# A minibinder against a pyridoxamine 5'-phosphate oxidase family protein

The starting design was a helical minibinder of 76 residues, resting mainly against the strands of its target, a pyridoxamine 5'-phosphate oxidase family protein. All structures and binding effects described here were computed, and none was measured in a laboratory.

Target sequence: MAFSQQIKDLIFNAHKDHCVCMLATVGDDGPNISPKGSVIIYDDEHLAYWERSKKAALKNVQNDNRVVVMYSNKALAEGGGLDLPGGIIRFYGTAEIHERGEFRDKVRTMLQEREIDHEGAEEGFAVLIKLDRAVDMRGKPVN

Starting design: SEDFDFDSYFSEEFQKAVDDAVNDVSGGAPQEAAKASGISLAKLVAFMIYLYAETDDDGDFTAAELARLYKERFGQ

Backbone model:
Amino acid sequence: MAFSQQIKDLIFNAHKDHCVCMLATVGDDGPNISPKGSVIIYDDEHLAYWERSKKAALKNVQNDNRVVVMYSNKALAEGGGLDLPGGIIRFYGTAEIHERGEFRDKVRTMLQEREIDHEGAEEGFAVLIKLDRAVDMRGKPVN
Amino acid sequence: SEDFDFDSYFSEEFQKAVDDAVNDVSGGAPQEAAKASGISLAKLVAFMIYLYAETDDDGDFTAAELARLYKERFGQ
Repeated sequence: MAFSQQIKDLIFNAHKDHCVCMLATVGDDGPNISPKGSVIIYDDEHLAYWERSKKAALKNVQNDNRVVVMYSNKALAEGGGLDLPGGIIRFYGTAEIHERGEFRDKVRTMLQEREIDHEGAEEGFAVLIKLDRAVDMRGKPVN
Repeated sequence: SEDFDFDSYFSEEFQKAVDDAVNDVSGGAPQEAAKASGISLAKLVAFMIYLYAETDDDGDFTAAELARLYKERFGQ
């Protein structure tokens, strides 16, 4: 699936726009919703994020790698110019954890400076999400 | 911070999107905790976004912890 540059920029600039992507993971007894401030559209088939805290979201992904990422920008809900109803995108996919290697190295170069400056960032893992679909609030593809 | 526009997240669209995302991958624990607290799951997720903006903490919160912190902050 191919994303417009406008959508790539929205996801990359979420923090600047006073938003954060939410990662939903499969969890039975613990937290299964996490803010991930480093989410980007990595390529036509993947999101990526930097896992620096290594808490329940990482554990959940290691056990069951199905994930949903939700982007929400209320300012775009009406007349945002992107034909994005409700200002909402949901990304469905499966996560791959890269503790080392070229995919980790590449994701590391794509991080914003604020993400690099966090405690634990140097030891972080790259998580690639192989996308199944990306939809608006009505379930219509956003590509 | 008091300058975060917390109320901008309480649209019907936001509420549906949160429910859909959680229902598609979760075992229902966040919905059960929200129901018990009397605070909607969408409001708890918006509060998580608010806390992230203040603390930059990408760690995990249970819905119960979010509800407790919400009530401490806003008197609910």

The binder's first helix lay across target V68, M70 and I88, while its third covered target V20, M22, I33 and P35. In the loop that followed, binder D56 and D58 formed salt bridges with target R114 and R52, respectively.

## Candidate 1: P30F+Y52N+F61Y

Binder Y52 lay against target H15, V20, P35 and G37 and hydrogen-bonded to R114. Binder F61 grazed target P31 and I33, while P30 had no stable partner. The swaps were predicted to weaken binding, and no reliable pose emerged. Losing the ring at position 52 was a plausible cause, though it was never tested alone.

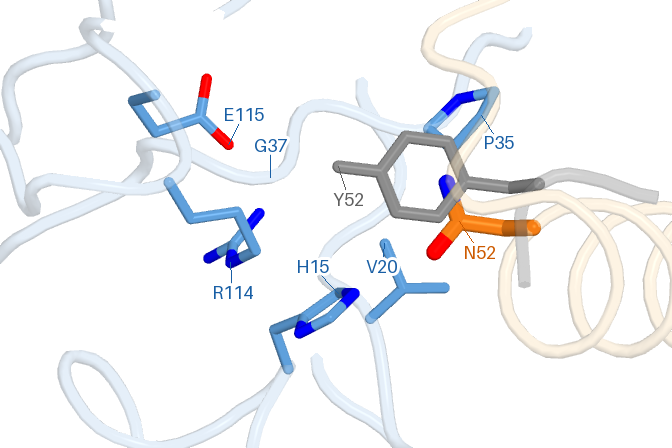
Y52N near target H15, V20, P35 and R114, with the old side chain gray, the new one orange and target residues blue. These views use one predicted model apiece and draw its polar contacts as dashes; the description keeps to bonds found in a majority of the models.

## Candidate 2: F14W+K16E+M48I

Binder F14 touched target M70 and S72, K16 made no lasting contact, and M48 sat against target M22, I33, S34 and P35. This candidate was predicted to bind worse and could not be placed with confidence. Branched isoleucine may have fitted poorly where flexible methionine had been, but the other swaps could also have been responsible.

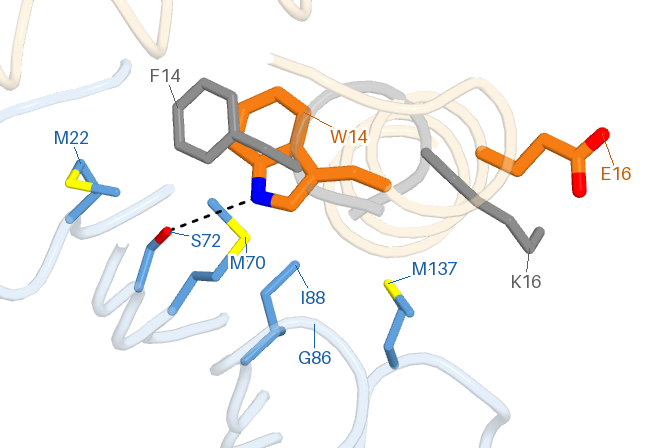
F14W+K16E near target M70, S72 and I88.

## Candidate 3: A21M

Binder A21, on the first helix, reached only target V68. With methionine, the modelled interaction got stronger, and this candidate became the incumbent. The longer side chain touched target A24, I33, V68 and M70, probably filling hydrophobic space that alanine had left empty.

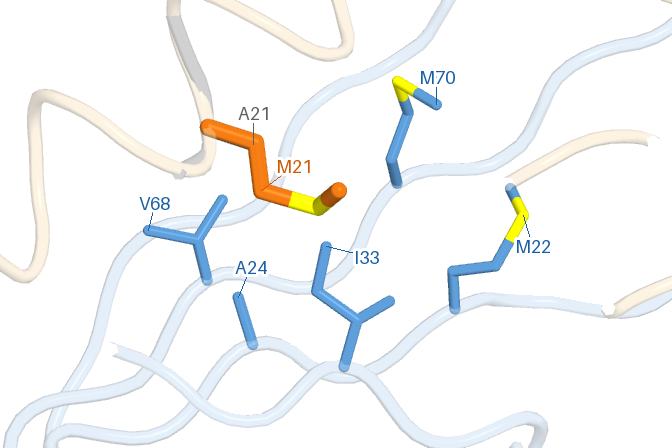
A21M among target A24, I33, V68 and M70.

## Candidate 4: S8E

In the incumbent, binder loop residue S8 only brushed target K74. Predicted binding was essentially unchanged, and the swap was not kept. Glutamate also just skimmed the lysine, suggesting that a nearby opposite charge offered little without a stable salt bridge.

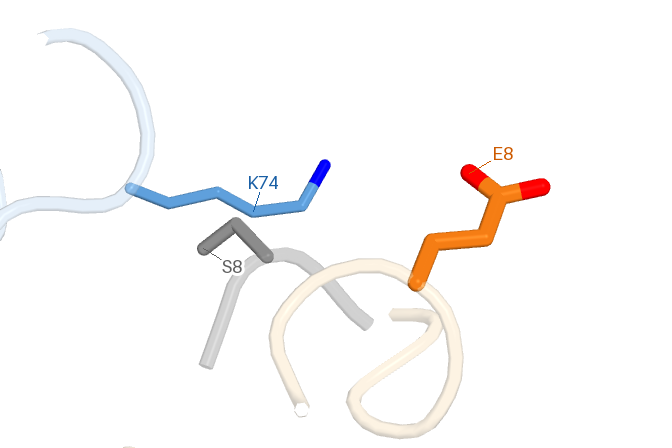
S8E near target K74, with the old binder overlaid on the new pose.

## Candidate 5: S1H+P30I+D56H

Binder S1 had no regular partner, P30 touched target P31, and D56 lay against target H118 while its backbone hydrogen-bonded to target R52. Together the swaps were predicted to weaken binding. Binder H1 remained free, I30 touched target I33 instead, and H56 retained the aspartate's contacts. Removing a negative charge near target arginines may have hurt, although no swap was isolated.

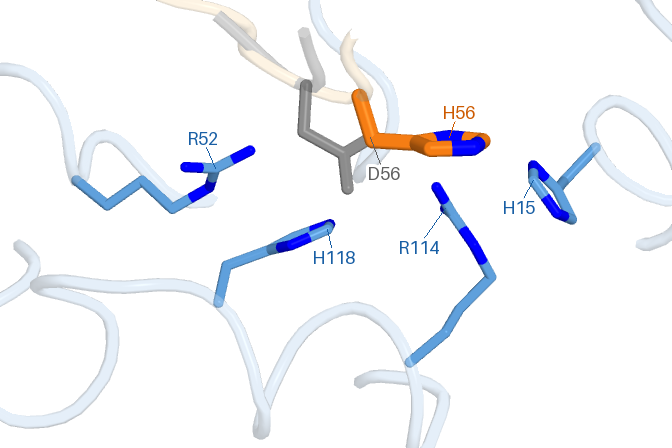
D56H near target R52, R114 and H118.

## Candidate 6: F14E

Binder F14, on the first helix, rested on target M70 and S72. Glutamate was predicted to strengthen binding greatly and joined A21M in the incumbent. It formed a salt bridge with target K74 and touched G86, I88 and M137, while binder Y9 gained a backbone hydrogen bond to the same lysine. The site apparently suited a side chain that could lie along nonpolar residues and end in a negative charge.

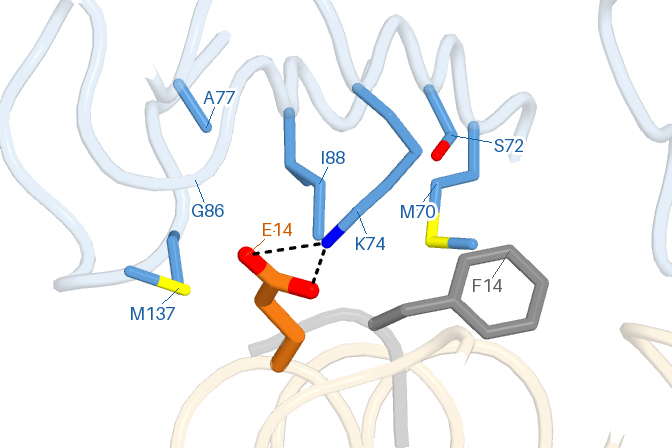
F14E among target M70, S72, K74, I88 and M137.

## Candidate 7: F61I

Binder loop residue F61 touched target P35, and its backbone hydrogen-bonded to target N32 and I33. The modelled interaction got weaker with isoleucine. Of those contacts, only the bond to N32 survived, so the aromatic ring may have helped hold the loop against the target strand.

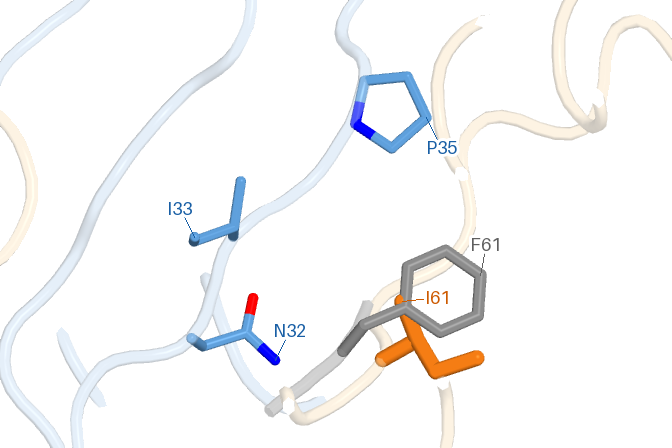
F61I beside target N32, I33 and P35.

## Candidate 8: V22K

Binder V22, on the first helix, contacted target P31 and I33. The lysine variant was predicted to bind far worse. It kept only P31 of that pair, and binder D20's neighbor on the next turn, D24, lost its salt bridge to target R90. A charge beside this nonpolar patch probably unsettled the helix.

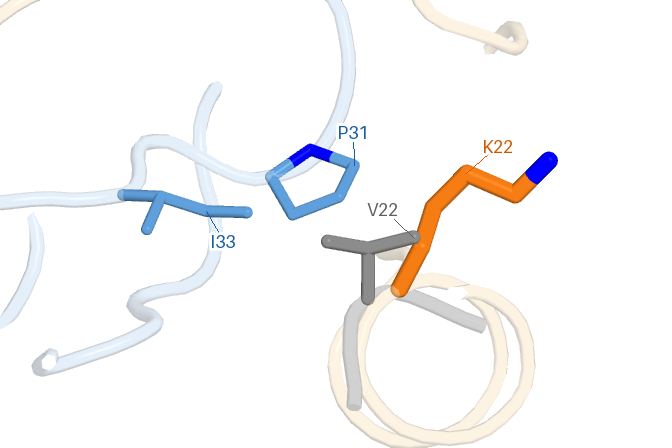
V22K beside target P31 and I33.

## Candidate 9: T62E

Binder loop residue T62 made glancing contact with target P31 and N32. The swap was predicted to weaken binding. Glutamate found no stable partner, but so small a change in contacts did not explain the result.

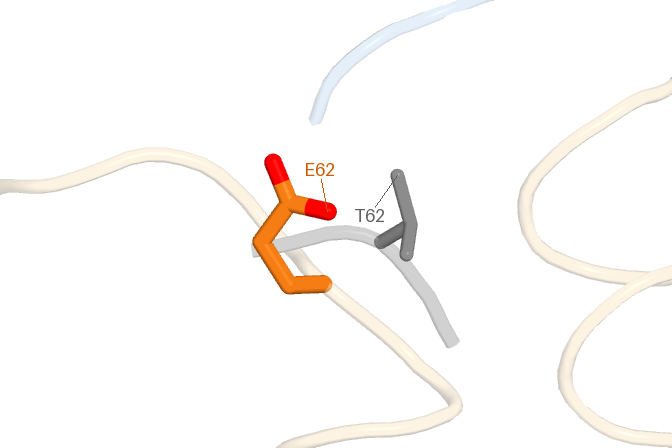
T62E, with the old binder overlaid on the new pose and no target residue close enough to draw.

## Candidate 10: D58T

Binder D58 formed a salt bridge with target R52, touched K36 and hydrogen-bonded to the backbone of G37. With threonine, the modelled interaction weakened. The new residue merely grazed target P35 and R52, suggesting that the carboxylate had anchored this loop.

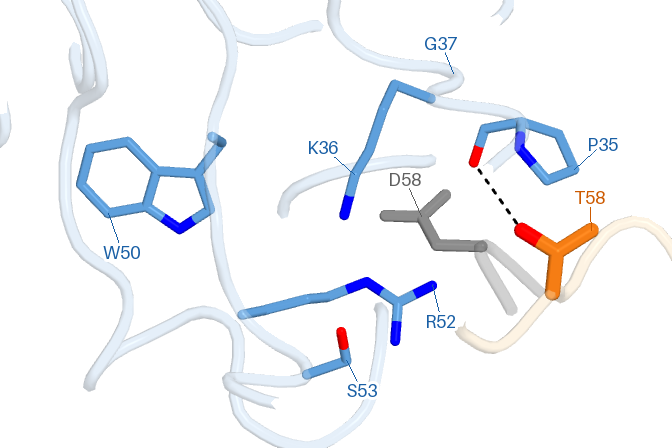
D58T near target P35, K36, G37 and R52.

## Candidate 11: E14D

Binder E14 paired with target K74 and lay against G86, I88 and M137. The shorter acid was predicted to bind worse. Aspartate retained only the contact with target I88, so the charge apparently needed glutamate's extra methylene to reach the lysine.

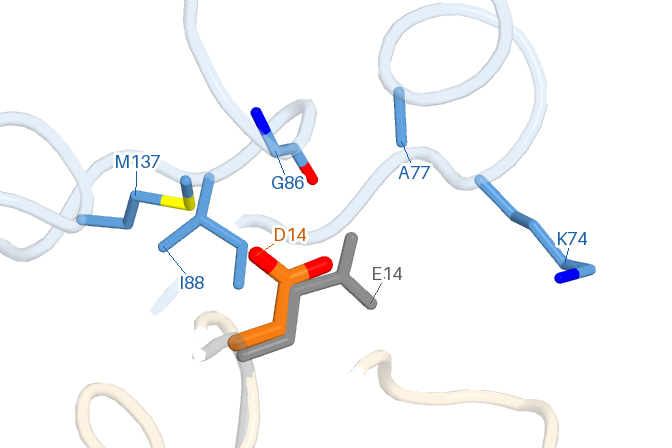
E14D near target K74, G86, I88 and M137.

## Candidate 12: E13D+M21L+F61Y

Binder E13 touched target M137 and formed a salt bridge with R138. Binder M21 contacted target A24, V68 and M70, and F61 engaged target N32, I33 and P35. The combination was predicted to weaken binding. Binder L21 and Y61 preserved their predecessors' contacts, whereas D13 lost target R138, making the shortened acid the likeliest, though unproven, cause.

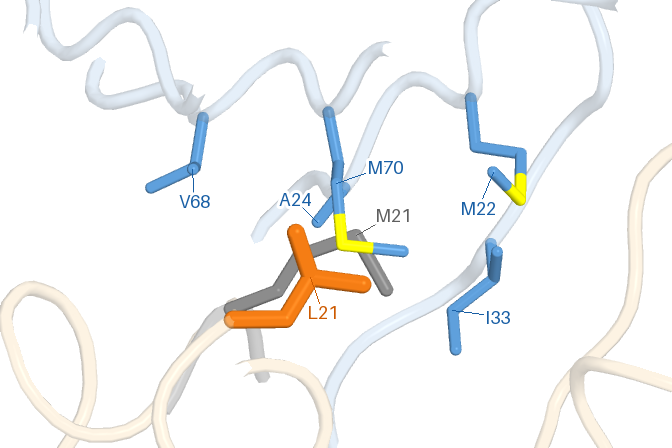
M21L among target A24, V68 and M70.

## Candidate 13: V22L+P30A+A63L

Binder V22 touched target P31 and I33, while P30 and A63, on the binder's second and fourth helices, had no persistent contacts. The modelled interaction got much stronger, and all three swaps entered the incumbent.

Binder A30 and L63 both settled against target P31, with L63 adding a hydrogen bond between the backbones. Binder L22 only brushed target A24, N32 and I33, but binder M21 now also reached target M22 and I33. A closer fit around P31 may have explained the gain, which could not be assigned to any one swap.

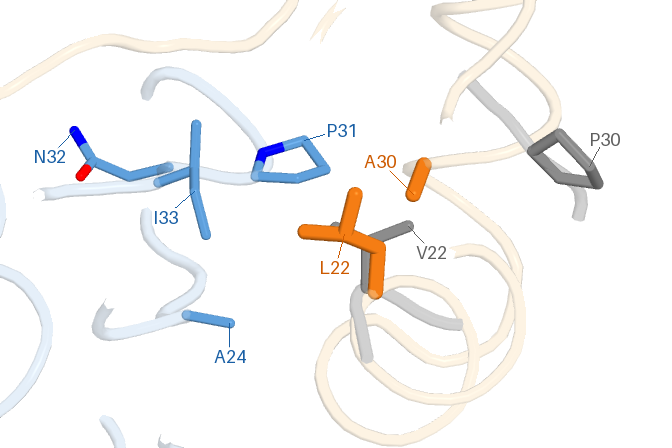
V22L+P30A near target A24, P31, N32 and I33.

## Candidate 14: E13L+M21I+D60H

Binder E13 paired with target R138, and M21 touched target M22, A24, I33, V68 and M70. Binder D60 hydrogen-bonded to target N32 and the backbone of A56 and A57. This candidate was predicted to bind far worse.

Binder L13 lost the salt bridge, I21 touched only target V68, M70 and R90, and H60 traded the aspartate's hydrogen bonds for bonding to target S53. Any of these changes could have contributed.

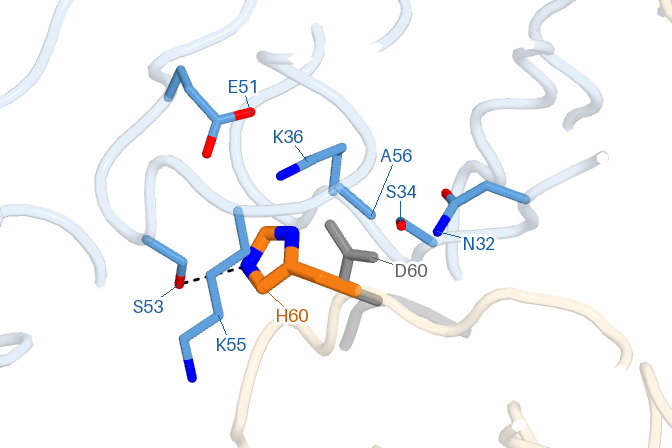
D60H near target N32, S53, K55 and A56.

## Candidate 15: M21Y

Binder M21 occupied the patch formed by target M22, A24, I33, V68 and M70. Tyrosine left predicted binding about the same, so methionine stayed. The new residue gave up target I33 but reached V69 and R90 and hydrogen-bonded to the backbone of M22. The site seemed to accept different large side chains.

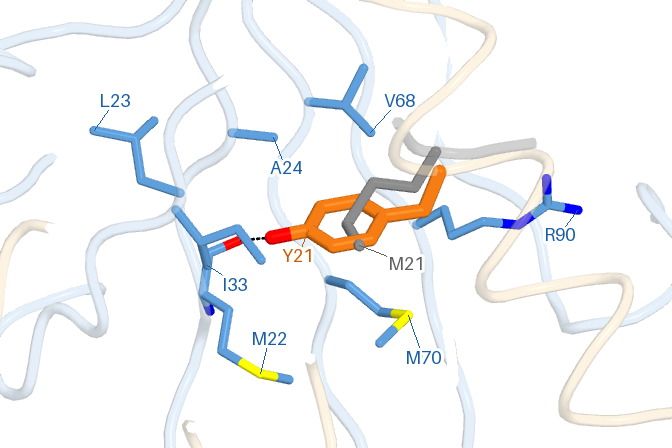
M21Y among target M22, A24, V68, M70 and R90.

## Candidate 16: Y9W

Binder loop residue Y9 leaned on target K74 and bonded to it through the backbone. The modelled interaction held steady, and the incumbent stood. Tryptophan made the same contacts, probably because either ring could lie against the lysine without disturbing the backbone.

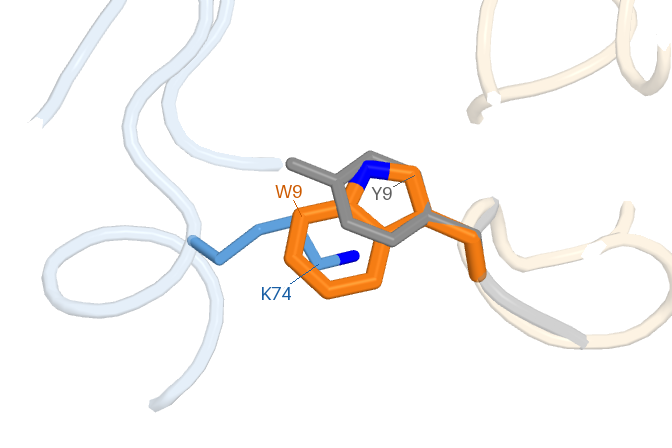
Y9W beside target K74.

## Candidate 17: V25H

Binder V25, late in the first helix, touched target A24, T25 and V67 and made a backbone hydrogen bond to R66. The histidine variant was predicted to bind about equally well and was not adopted. It lay against target R66 and V67, perhaps compensating for the contacts it lost.

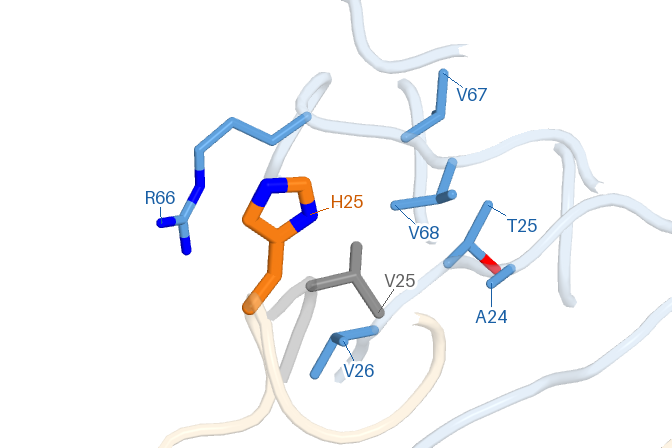
V25H near target A24, T25, R66 and V67.

## Candidate 18: V25I

This swap enlarged the same binder valine, beside target A24, T25, R66 and V67. Predicted binding hardly changed, and valine stayed. Isoleucine kept target A24, T25 and the bond to R66 but lost V67, consistent with a tolerant position.

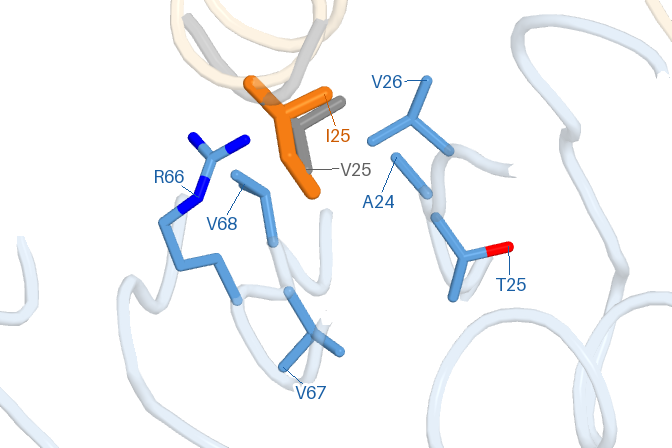
V25I near target A24, T25, R66 and V67.

## The final design: F14E+A21M+V22L+P30A+A63L

Candidate 13 was the best overall. It was predicted to bind far better than the starting design, with a confidently modelled interface.

Final sequence: SEDFDFDSYFSEEEQKAVDDMLNDVSGGAAQEAAKASGISLAKLVAFMIYLYAETDDDGDFTLAELARLYKERFGQ

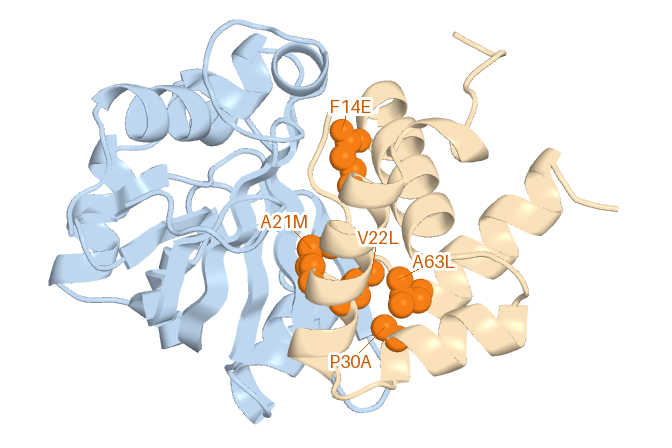
The final complex, with the target pale blue, the binder pale orange and side chains that differ from the start as orange spheres.

## What this target wanted from a binder

On the binder's first helix, the predictions favored a large side chain at position 21, methionine or tyrosine, over target A24, V68 and M70, and glutamate at 14 to reach target K74. In the binder loop, they favored aspartate at 58 beside target R52 and an aromatic ring at 61 beside target P35. Binder L22, A30 and L63 were favored as a set around target P31 and I33. Support for keeping binder E13, M48, Y52, D56 and D60 came only from their contacts and from combined swaps, while positions 9 and 25 tolerated the alternatives tried.

The predictions argued against lysine at binder position 22, glutamate at 62, a shorter acid at 14, threonine at 58 and isoleucine at 61. Overall, they favored a well-filled hydrophobic center, bordered by acids able to reach the target's lysine and arginine side chains.